The surface that this nanobody covers is mostly helical, with two acidic patches flanking a strip of leucines and aromatic side chains. It belongs to an archaeal putative nucleic acid-binding protein containing a PIN domain. All structures and binding effects described here are computed predictions, not experimental findings.

Target sequence: MTTAVDTNALLALLYDDAHADASEAALRRAYRNGQVVITPVVYAELAADGHFESAAALDEFLTDLSIQRTDPSQAALFRAGETFQQYTDRRPAGLQCPSCGTEQTIPCTECGTDLTPRQHIAADFLIGAHAAVDCERLLSFDSGFYATYFPSLAVAPE

Starting nanobody: QVQLVESGGGMVQPGGSLRLSCAASGFTFRLYGMSWVRRAPGKGPEWVSYIGRLGYRIDYADSVKGRFTISRDNAKNTLYLQMNSLKPEDTALYYCARNPGGTSPDNFDIWGQGTQVTVSS

Here is the predicted structure of the unmutated complex.
Amino acid sequence: MTTAVDTNALLALLYDDAHADASEAALRRAYRNGQVVITPVVYAELAADGHFESAAALDEFLTDLSIQRTDPSQAALFRAGETFQQYTDRRPAGLQCPSCGTEQTIPCTECGTDLTPRQHIAADFLIGAHAAVDCERLLSFDSGFYATYFPSLAVAPE
Amino acid sequence: QVQLVESGGGMVQPGGSLRLSCAASGFTFRLYGMSWVRRAPGKGPEWVSYIGRLGYRIDYADSVKGRFTISRDNAKNTLYLQMNSLKPEDTALYYCARNPGGTSPDNFDIWGQGTQVTVSS
């Protein structure tokens, strides 16, 4: 059994936050049952966090935890794109207030064009698709996102 | 604040067994790889064994392989060394040591006071 690991599970260990004990227990269970892996996008997110001074320091951490970095398959990459399209099809065309959720029409102060959401594939789609297509499980504390967009994906801790 | 305290040493006959413990305090234990290091009379430090943060990476010096078992309990902040089939050449002061992480994985930044193991007839 191969378990993919989301960035938040590893950050929980690094910062000893409220999820640290659950993340350790889930990693121990995953190791007993097979391989533990991360995608390159998780590697990049860990590097962006600022805890690690170099790639060598990040590599030492991953090696010490017996975590391998694996590339997503072409099928996983395509699934990530399809799932992101599903997300963009669901959301409103305009911007939403982060507090009340009301759709807003806001013109650019320089040219008058109405602002729209930027279309960027988020890391979570790549992480979820790699887990769903190339692995058997995902370790993550963001279960709501994966329940919505990857409903057949088993997500630990349960 | 940061402390490592070894215990469990003593005198034992050849072929005997001892279990060393190292109590850690003042830092988040699970974030660090840990080692046992020993210093025989008149000699410099000799690395004995290493255990990674969650216990998946374990290494031993050739001189102790098959006789010694390193372990850790992160819930109790405790490192262990089970020593079996002890020989006179295992006589030494045994220290637990913390690996600081970062860019220098071979450095140890914190050491305990040590616990004496004496193997003799």

Residues are numbered sequentially along each chain, not by an antibody scheme. At one acidic patch, binder Arg30 in CDR1 forms salt bridges with target Asp16, Asp21 and Glu24. At the other, binder Arg53 in CDR2 pairs with target Glu60 and Asp64. Between them, binder Leu54 and Tyr56 cover target Leu27, Tyr31 and Leu65.

Each round makes substitutions in the reference, the best binder so far, which at first is the starting nanobody.

## Round 1: positions 32 and 54

Tyr32→Lys/Leu54→Val is predicted to impair binding severely. Binder Leu54 rests against target Glu24, Leu27 and Leu65, while Tyr32 in CDR1 has no lasting contact. The variant cannot be placed reliably on the target, and the effect of the shorter side chain cannot be separated from that of the new charge.

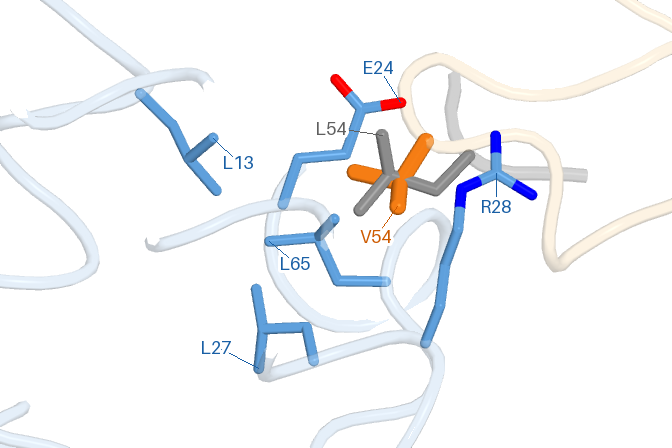
Leu54→Val beside target Glu24, Leu27 and Leu65, with the old side chain gray, the new one orange and target residues blue. Dashes in these pictures mark polar contacts in a single prediction; the text counts only contacts that most of the models share.

## Round 2: positions 57, 102 and 107

The expected effect of Arg57→Gln/Gly102→Ala/Asn107→Leu is that binding gets much weaker. Binder Arg57 in CDR2 only grazes target Asp64, and neither CDR3 residue engages the target steadily. These sparse contacts do not explain why the variant lacks a dependable pose.

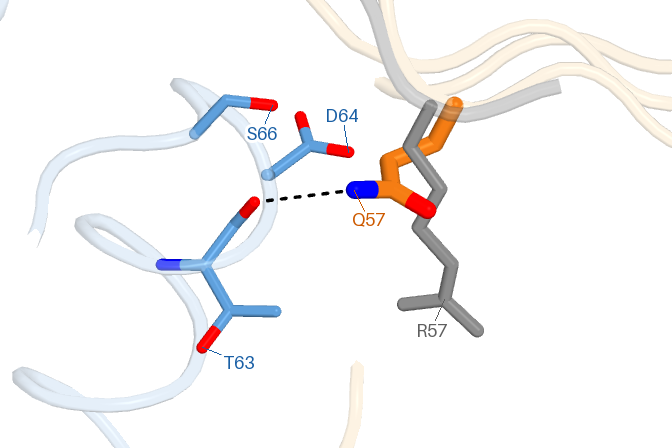
Arg57→Gln near target Thr63, Asp64 and Ser66.

## Round 3: positions 30 and 56

Arg30→Phe/Tyr56→Gln leaves the predicted hold on the target far looser than that of the reference. Phenylalanine cannot replace the salt bridges of Arg30, and glutamine lacks the ring that lies against target Arg28, Tyr31 and Leu65. Either loss could explain why no clear binding mode emerges.

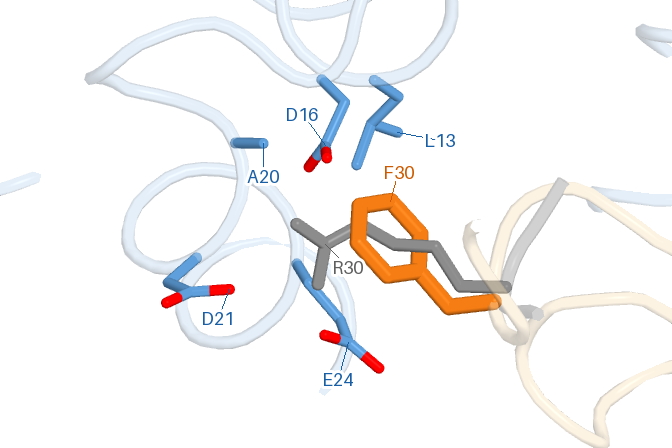
Arg30→Phe with target Asp16, Asp21 and Glu24.

## Round 4: positions 30, 52 and 102

Variant Arg30→Tyr/Gly52→Lys/Gly102→Ile is modelled as a badly compromised binder, with no settled pose. It removes the positive charge facing target Asp16, Asp21 and Glu24. It also puts bulky side chains in place of glycines, which may cause crowding where binder position 52 skims target Asp64.

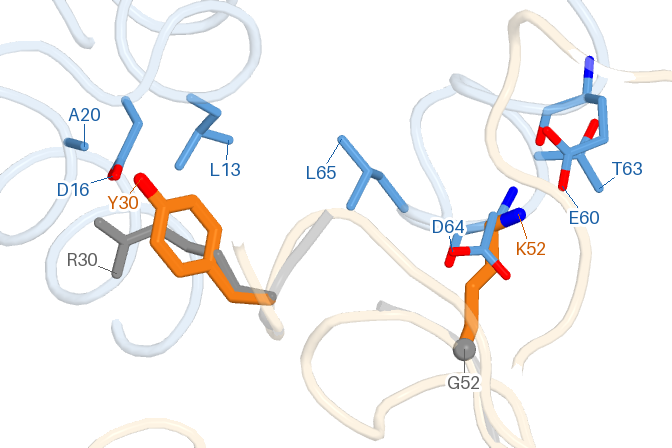
Arg30→Tyr/Gly52→Lys, laid onto the reference pose, near target Asp16, Glu60 and Asp64.

## Round 5: positions 28, 54 and 102

Predicted binding with Thr28→His/Leu54→Lys/Gly102→Ile worsens sharply. In the reference, binder Thr28 leans on target Asp16, and Leu54 sits against target leucines. Burying a lysine charge there is plausibly costly, but the variant has no trustworthy pose in which to check this.

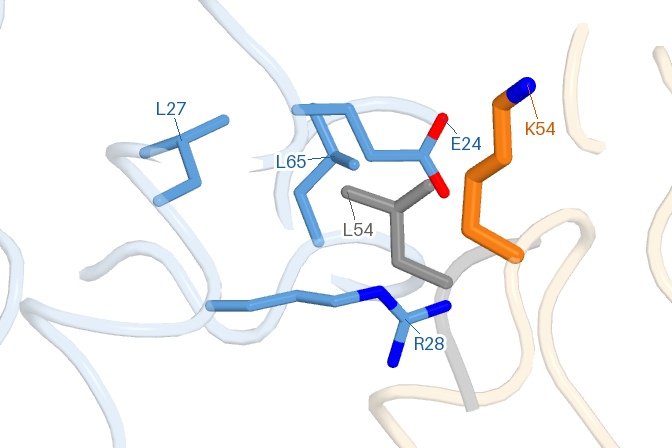
Leu54→Lys among target Glu24, Leu27, Arg28 and Leu65.

## Round 6: positions 30 and 56 again

Arg30→Asn/Tyr56→Thr is expected to weaken binding greatly. Asparagine has neither the reach nor the charge of arginine, and threonine offers target Tyr31 much less surface than a ring does. The complex is too uncertain to yield new contacts, and the starting design remains the reference.

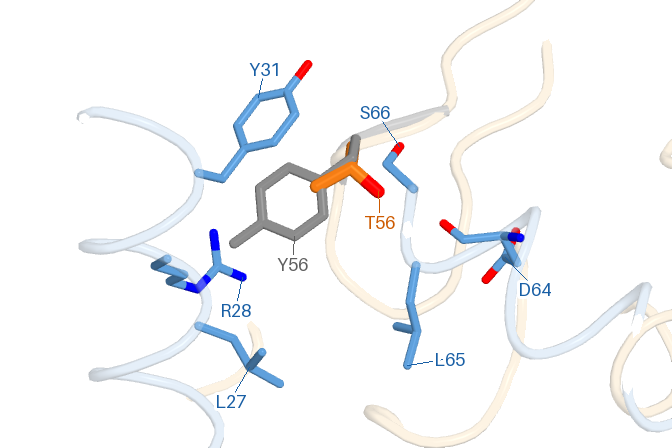
Tyr56→Thr, laid onto the reference pose, with target Arg28, Tyr31 and Leu65.

## Round 7: positions 53, 56 and 102

The effect of Arg53→Met/Tyr56→Ile/Gly102→Ala is that predicted binding gets stronger. Met53 gives up the salt bridges to target Glu60 and Asp64, but keeps the packing against Phe61 and Asp64 and the backbone hydrogen bond to Asp64, and it also reaches Leu65. Ile56 retains only the contact with target Tyr31, losing a hydrogen bond to the Arg28 backbone. Ala102 brings CDR3 against target Asp64.

Exposed salt bridges often contribute little, so nonpolar packing may more than repay their loss, although no single substitution can be credited. All three are carried forward in the new reference.

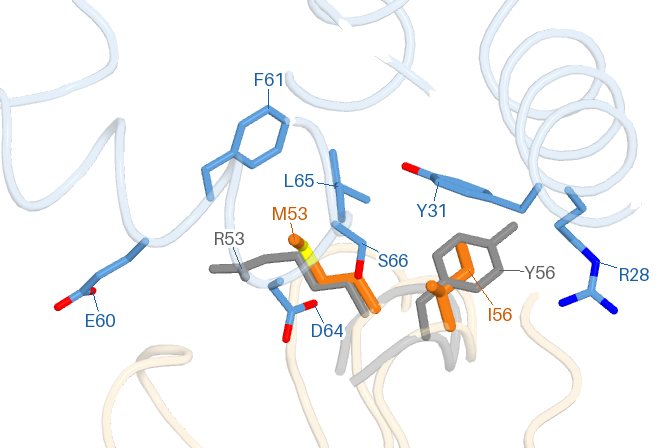
Arg53→Met/Tyr56→Ile with target Tyr31, Glu60, Phe61, Asp64 and Leu65.

## Round 8: positions 33, 52 and 101

Gly33→Ala/Gly52→Ser/Gly101→Tyr leaves the computed hold about as it was. Ala33 and Ser52 only brush target Asp64. Tyr101 settles against target Glu60, which the glycine scarcely reaches, and the backbones of binder Ala102 and Thr103 gain hydrogen bonds to that glutamate. Binder Tyr50, however, loses its hydrogen bond to target Asp64. Gains and losses may cancel, and the reference stands.

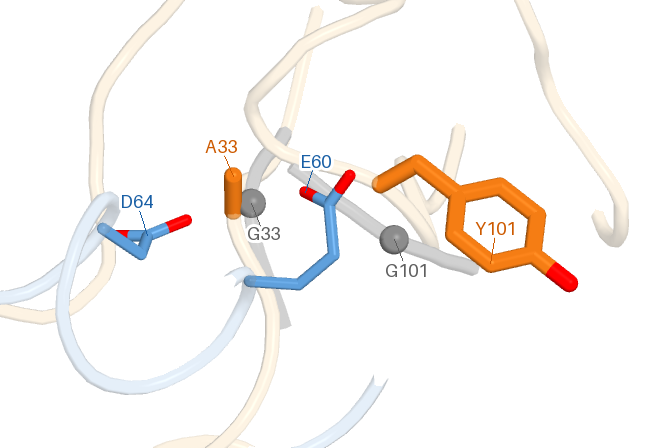
Gly101→Tyr and Gly33→Ala near target Glu60 and Asp64.

## Round 9: positions 54 and 101

Variant Leu54→Val/Gly101→Tyr is predicted to be an improved binder. Val54 trades target Leu27 for Leu13 while keeping Glu24, Leu65 and its backbone hydrogen bond to Arg28. Tyr101 makes only glancing contact with target Glu60, as the glycine does.

The compact valine may fit the nonpolar strip better, though its effect is not isolated. Its acceptance here suggests that the loss in round 1 involves Lys32 or the different neighbouring residues. Both substitutions join the reference.

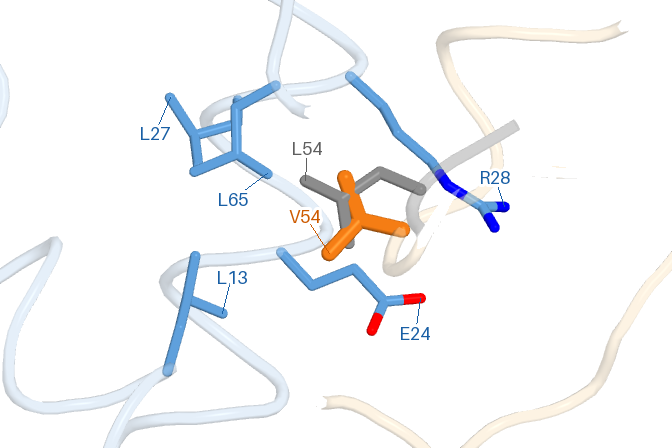
Leu54→Val with target Leu13, Glu24, Leu27 and Leu65.

## Round 10: position 30

Binding with Arg30→His is expected to worsen. Histidine lies against target Leu13 and Asp16 and forms a hydrogen bond to the Leu13 backbone, but the salt bridges disappear. A short, largely neutral ring seems a poor match for clustered carboxylates.

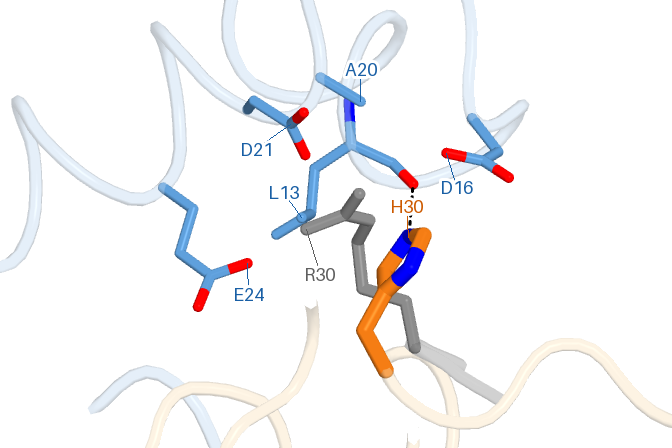
Arg30→His with target Leu13, Asp16, Asp21 and Glu24.

## Round 11: positions 54, 57 and 101

Val54→Asp/Arg57→His/Tyr101→Arg is predicted to impair binding severely, and no reliable pose results. Binder Arg57 and Tyr101 are peripheral in the reference, whereas Val54 nestles against target Leu13, Glu24 and Leu65. Aspartate is thus the natural suspect, since it would put a negative charge beside both leucines and a glutamate.

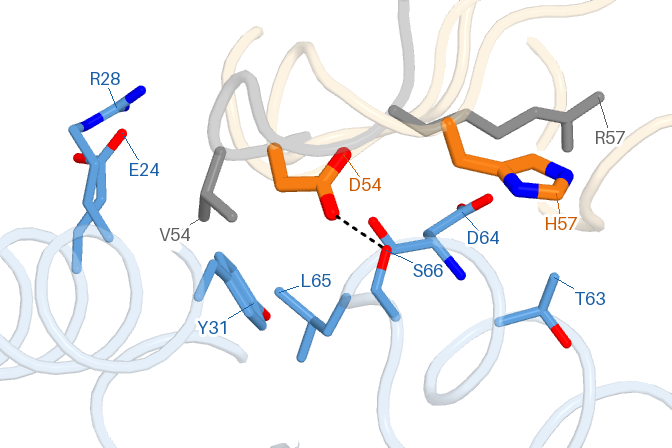
Val54→Asp/Arg57→His near target Glu24, Asp64 and Leu65.

## Round 12: position 101

With Tyr101→Trp, binding is expected to be neither stronger nor weaker. Where tyrosine merely skims target Glu60, the indole lies against target His51, Phe52, Ala57 and Phe61. Binder Ile56 also picks up target Arg28 and Leu65. The wider contact brings no evident benefit, and tyrosine stays.

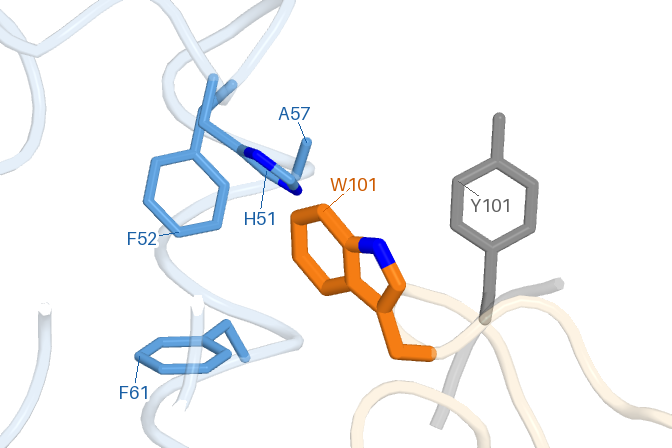
Tyr101→Trp with target His51, Phe52, Ala57 and Phe61, the old binder laid onto the new pose.

## Round 13: position 30 again

Arg30→Lys leaves the modelled hold far looser than that of the reference. Lysine still pairs with target Asp16 and Asp21, but loses the salt bridge to Glu24 and the contact with Ala20. Charge alone is apparently insufficient: the broad guanidinium group of arginine can span carboxylates that a single ammonium group cannot. The contacts do not explain why lysine fares worse than histidine.

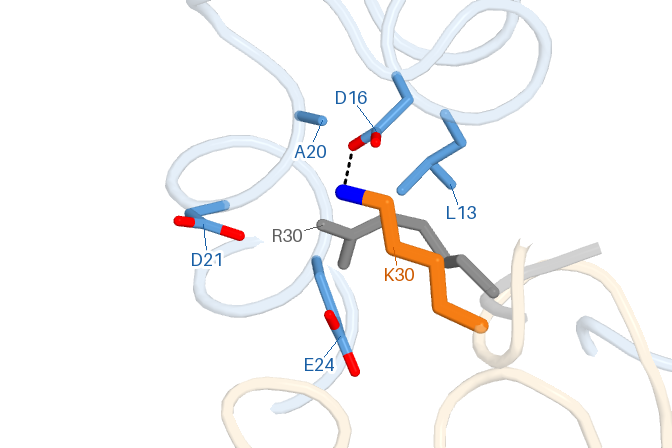
Arg30→Lys with target Asp16, Ala20, Asp21 and Glu24.

## Round 14: positions 30, 53 and 55

Variant Arg30→Glu/Met53→Asp/Gly55→Asp behaves in the prediction as a severely compromised binder, without a defined pose. Glu30 would face the acids that arginine pairs with, and Asp53 would replace nonpolar packing with a charge beside target Asp64. Repulsion is a reasonable inference, though losing Gly55, at the fringe of target Arg28, may also strain the loop.

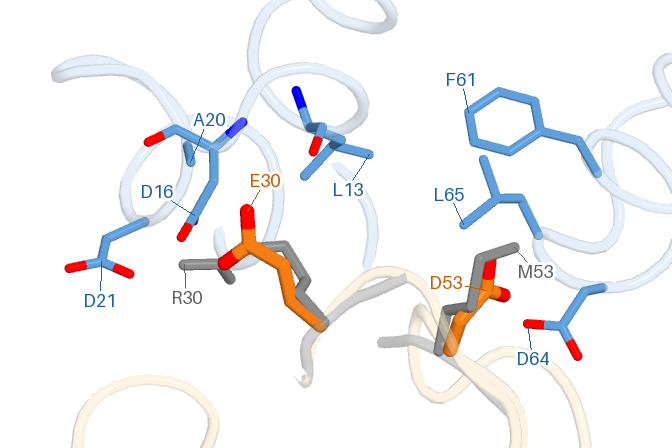
Met53→Asp and Arg30→Glu, laid onto the reference pose, with target Asp16, Asp21, Phe61 and Asp64.

## Round 15: position 52

Computed binding with Gly52→Asn worsens greatly. The glycine lies just within reach of target Asp64. With asparagine the nanobody shifts, the new side chain grazes target Leu13 and Asp16, and binder Met53 loses its packing against target Asp64. There appears to be too little room for a side chain of this size.

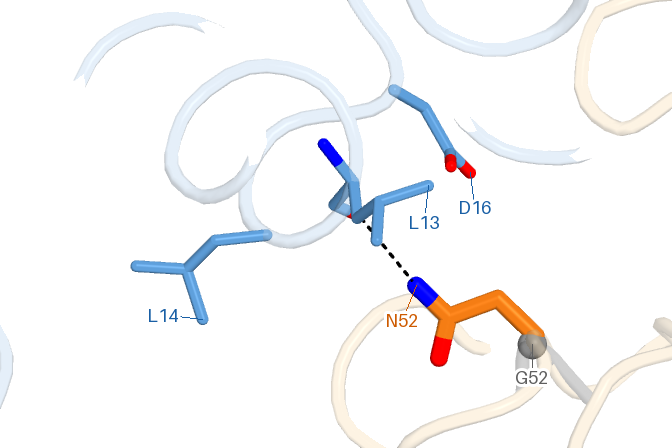
Gly52→Asn with target Leu13, Leu14 and Asp16, the old binder laid onto the new pose.

## Round 16: position 33

Gly33→Ala is predicted to improve binding. The glycine in CDR1 has no lasting contact, and alanine touches target Asp64 only lightly. Elsewhere, binder Arg57 comes to rest on target Thr63, while binder Tyr50 loses its hydrogen bond to target Asp64. The benefit may be indirect, with the methyl group steadying the loop or adjusting how the binder sits. Ala33 enters the reference.

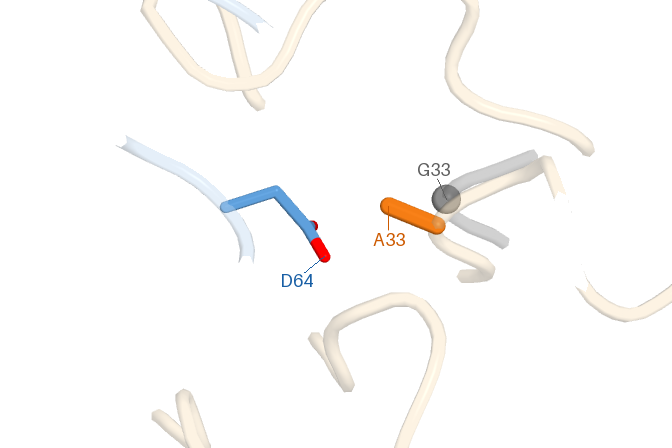
Gly33→Ala near target Asp64.

## Round 17: positions 32, 57 and 104

The effect of Tyr32→Lys/Arg57→Gln/Ser104→Glu is that modelled binding gets weaker. Gln57 keeps the arginine's contact with target Asp64 and forms hydrogen bonds to Ser66 and the Thr63 backbone, and binder Tyr50 regains its bond to target Asp64. Binder positions 32 and 104 have no steady partner before or after, so the contacts leave the decline unexplained.

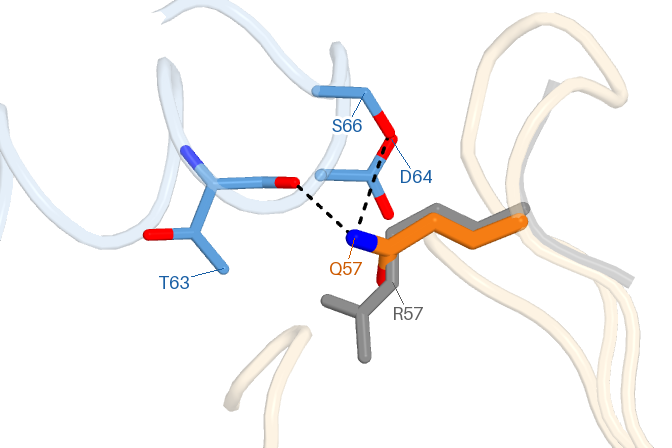
Arg57→Gln with target Thr63, Asp64 and Ser66.

## Round 18: positions 57 and 104

Arg57→Gln/Ser104→Glu leaves the predicted hold essentially as it was. Gln57 again exchanges packing on target Thr63 for hydrogen bonds to its backbone and to Ser66, and Glu104 finds no steady partner. Neither is kept. This variant differs from the previous one only in retaining Tyr32, which points to Lys32 as the liability there, perhaps because the tyrosine supports the binder's own loops.

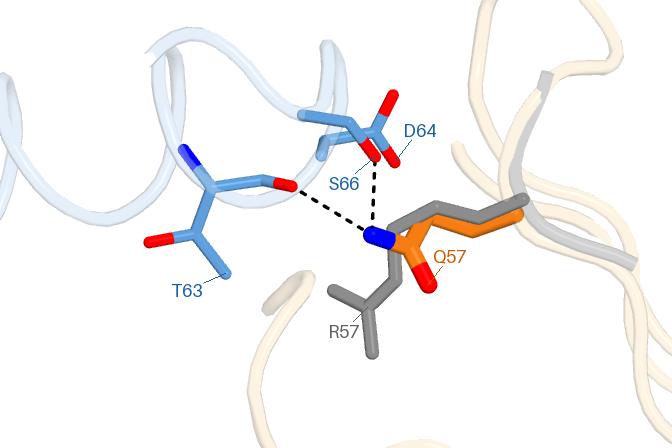
Arg57→Gln beside target Thr63, Asp64 and Ser66.

## The resulting design

The best design is the reference from round 16, which carries Gly33→Ala/Arg53→Met/Leu54→Val/Tyr56→Ile/Gly101→Tyr/Gly102→Ala. It is predicted to bind far better than the starting nanobody, and its interface is modelled with confidence.

Final sequence: QVQLVESGGGMVQPGGSLRLSCAASGFTFRLYAMSWVRRAPGKGPEWVSYIGMVGIRIDYADSVKGRFTISRDNAKNTLYLQMNSLKPEDTALYYCARNPYATSPDNFDIWGQGTQVTVSS

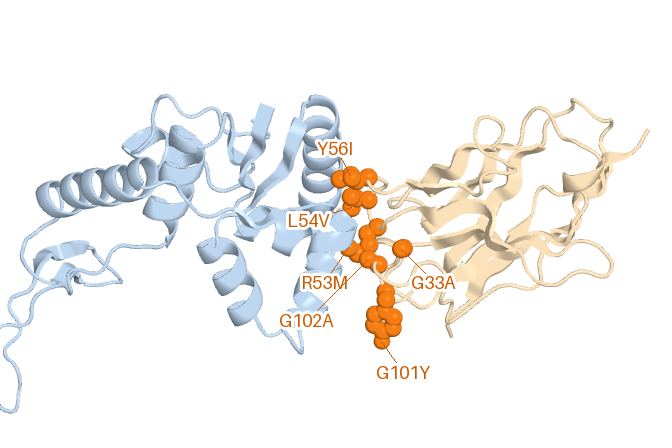
The whole final complex, with the target pale blue, the binder pale orange and the side chains that differ from the start as orange spheres.

## What this target asks of a binder

The predictions favor arginine at binder position 30, where it spans target Asp16, Asp21 and Glu24. Neither histidine nor lysine replaces it. Binder Thr28 and framework Asn74 flank it, meeting target Asp16 and Glu24 respectively.

Across the nonpolar strip, they favor a set of moderately sized hydrophobic side chains in CDR2: Met53 on target Phe61 and Leu65, Val54 on target Leu13 and Leu65, and Ile56 on target Leu27 and Tyr31. Backbone hydrogen bonds from positions 53 and 54 tie this loop to target Asp64 and Arg28.

The acidic patch at target Glu60 and Asp64 appears not to need a salt bridge, since binder Tyr101, Ala102 and Thr103 meet it through packing and hydrogen bonds. Nearby, alanine is preferred to glycine at binder position 33, while position 101 also accepts tryptophan and position 57 tolerates glutamine.

The predictions disfavor asparagine in place of binder Gly52 and lysine in place of Tyr32, although neither original residue makes much contact. They also argue against charge at position 54 and acids at positions 30 and 53, on the weaker evidence of combined substitutions. Extra contacts at the rim do not by themselves strengthen predicted binding.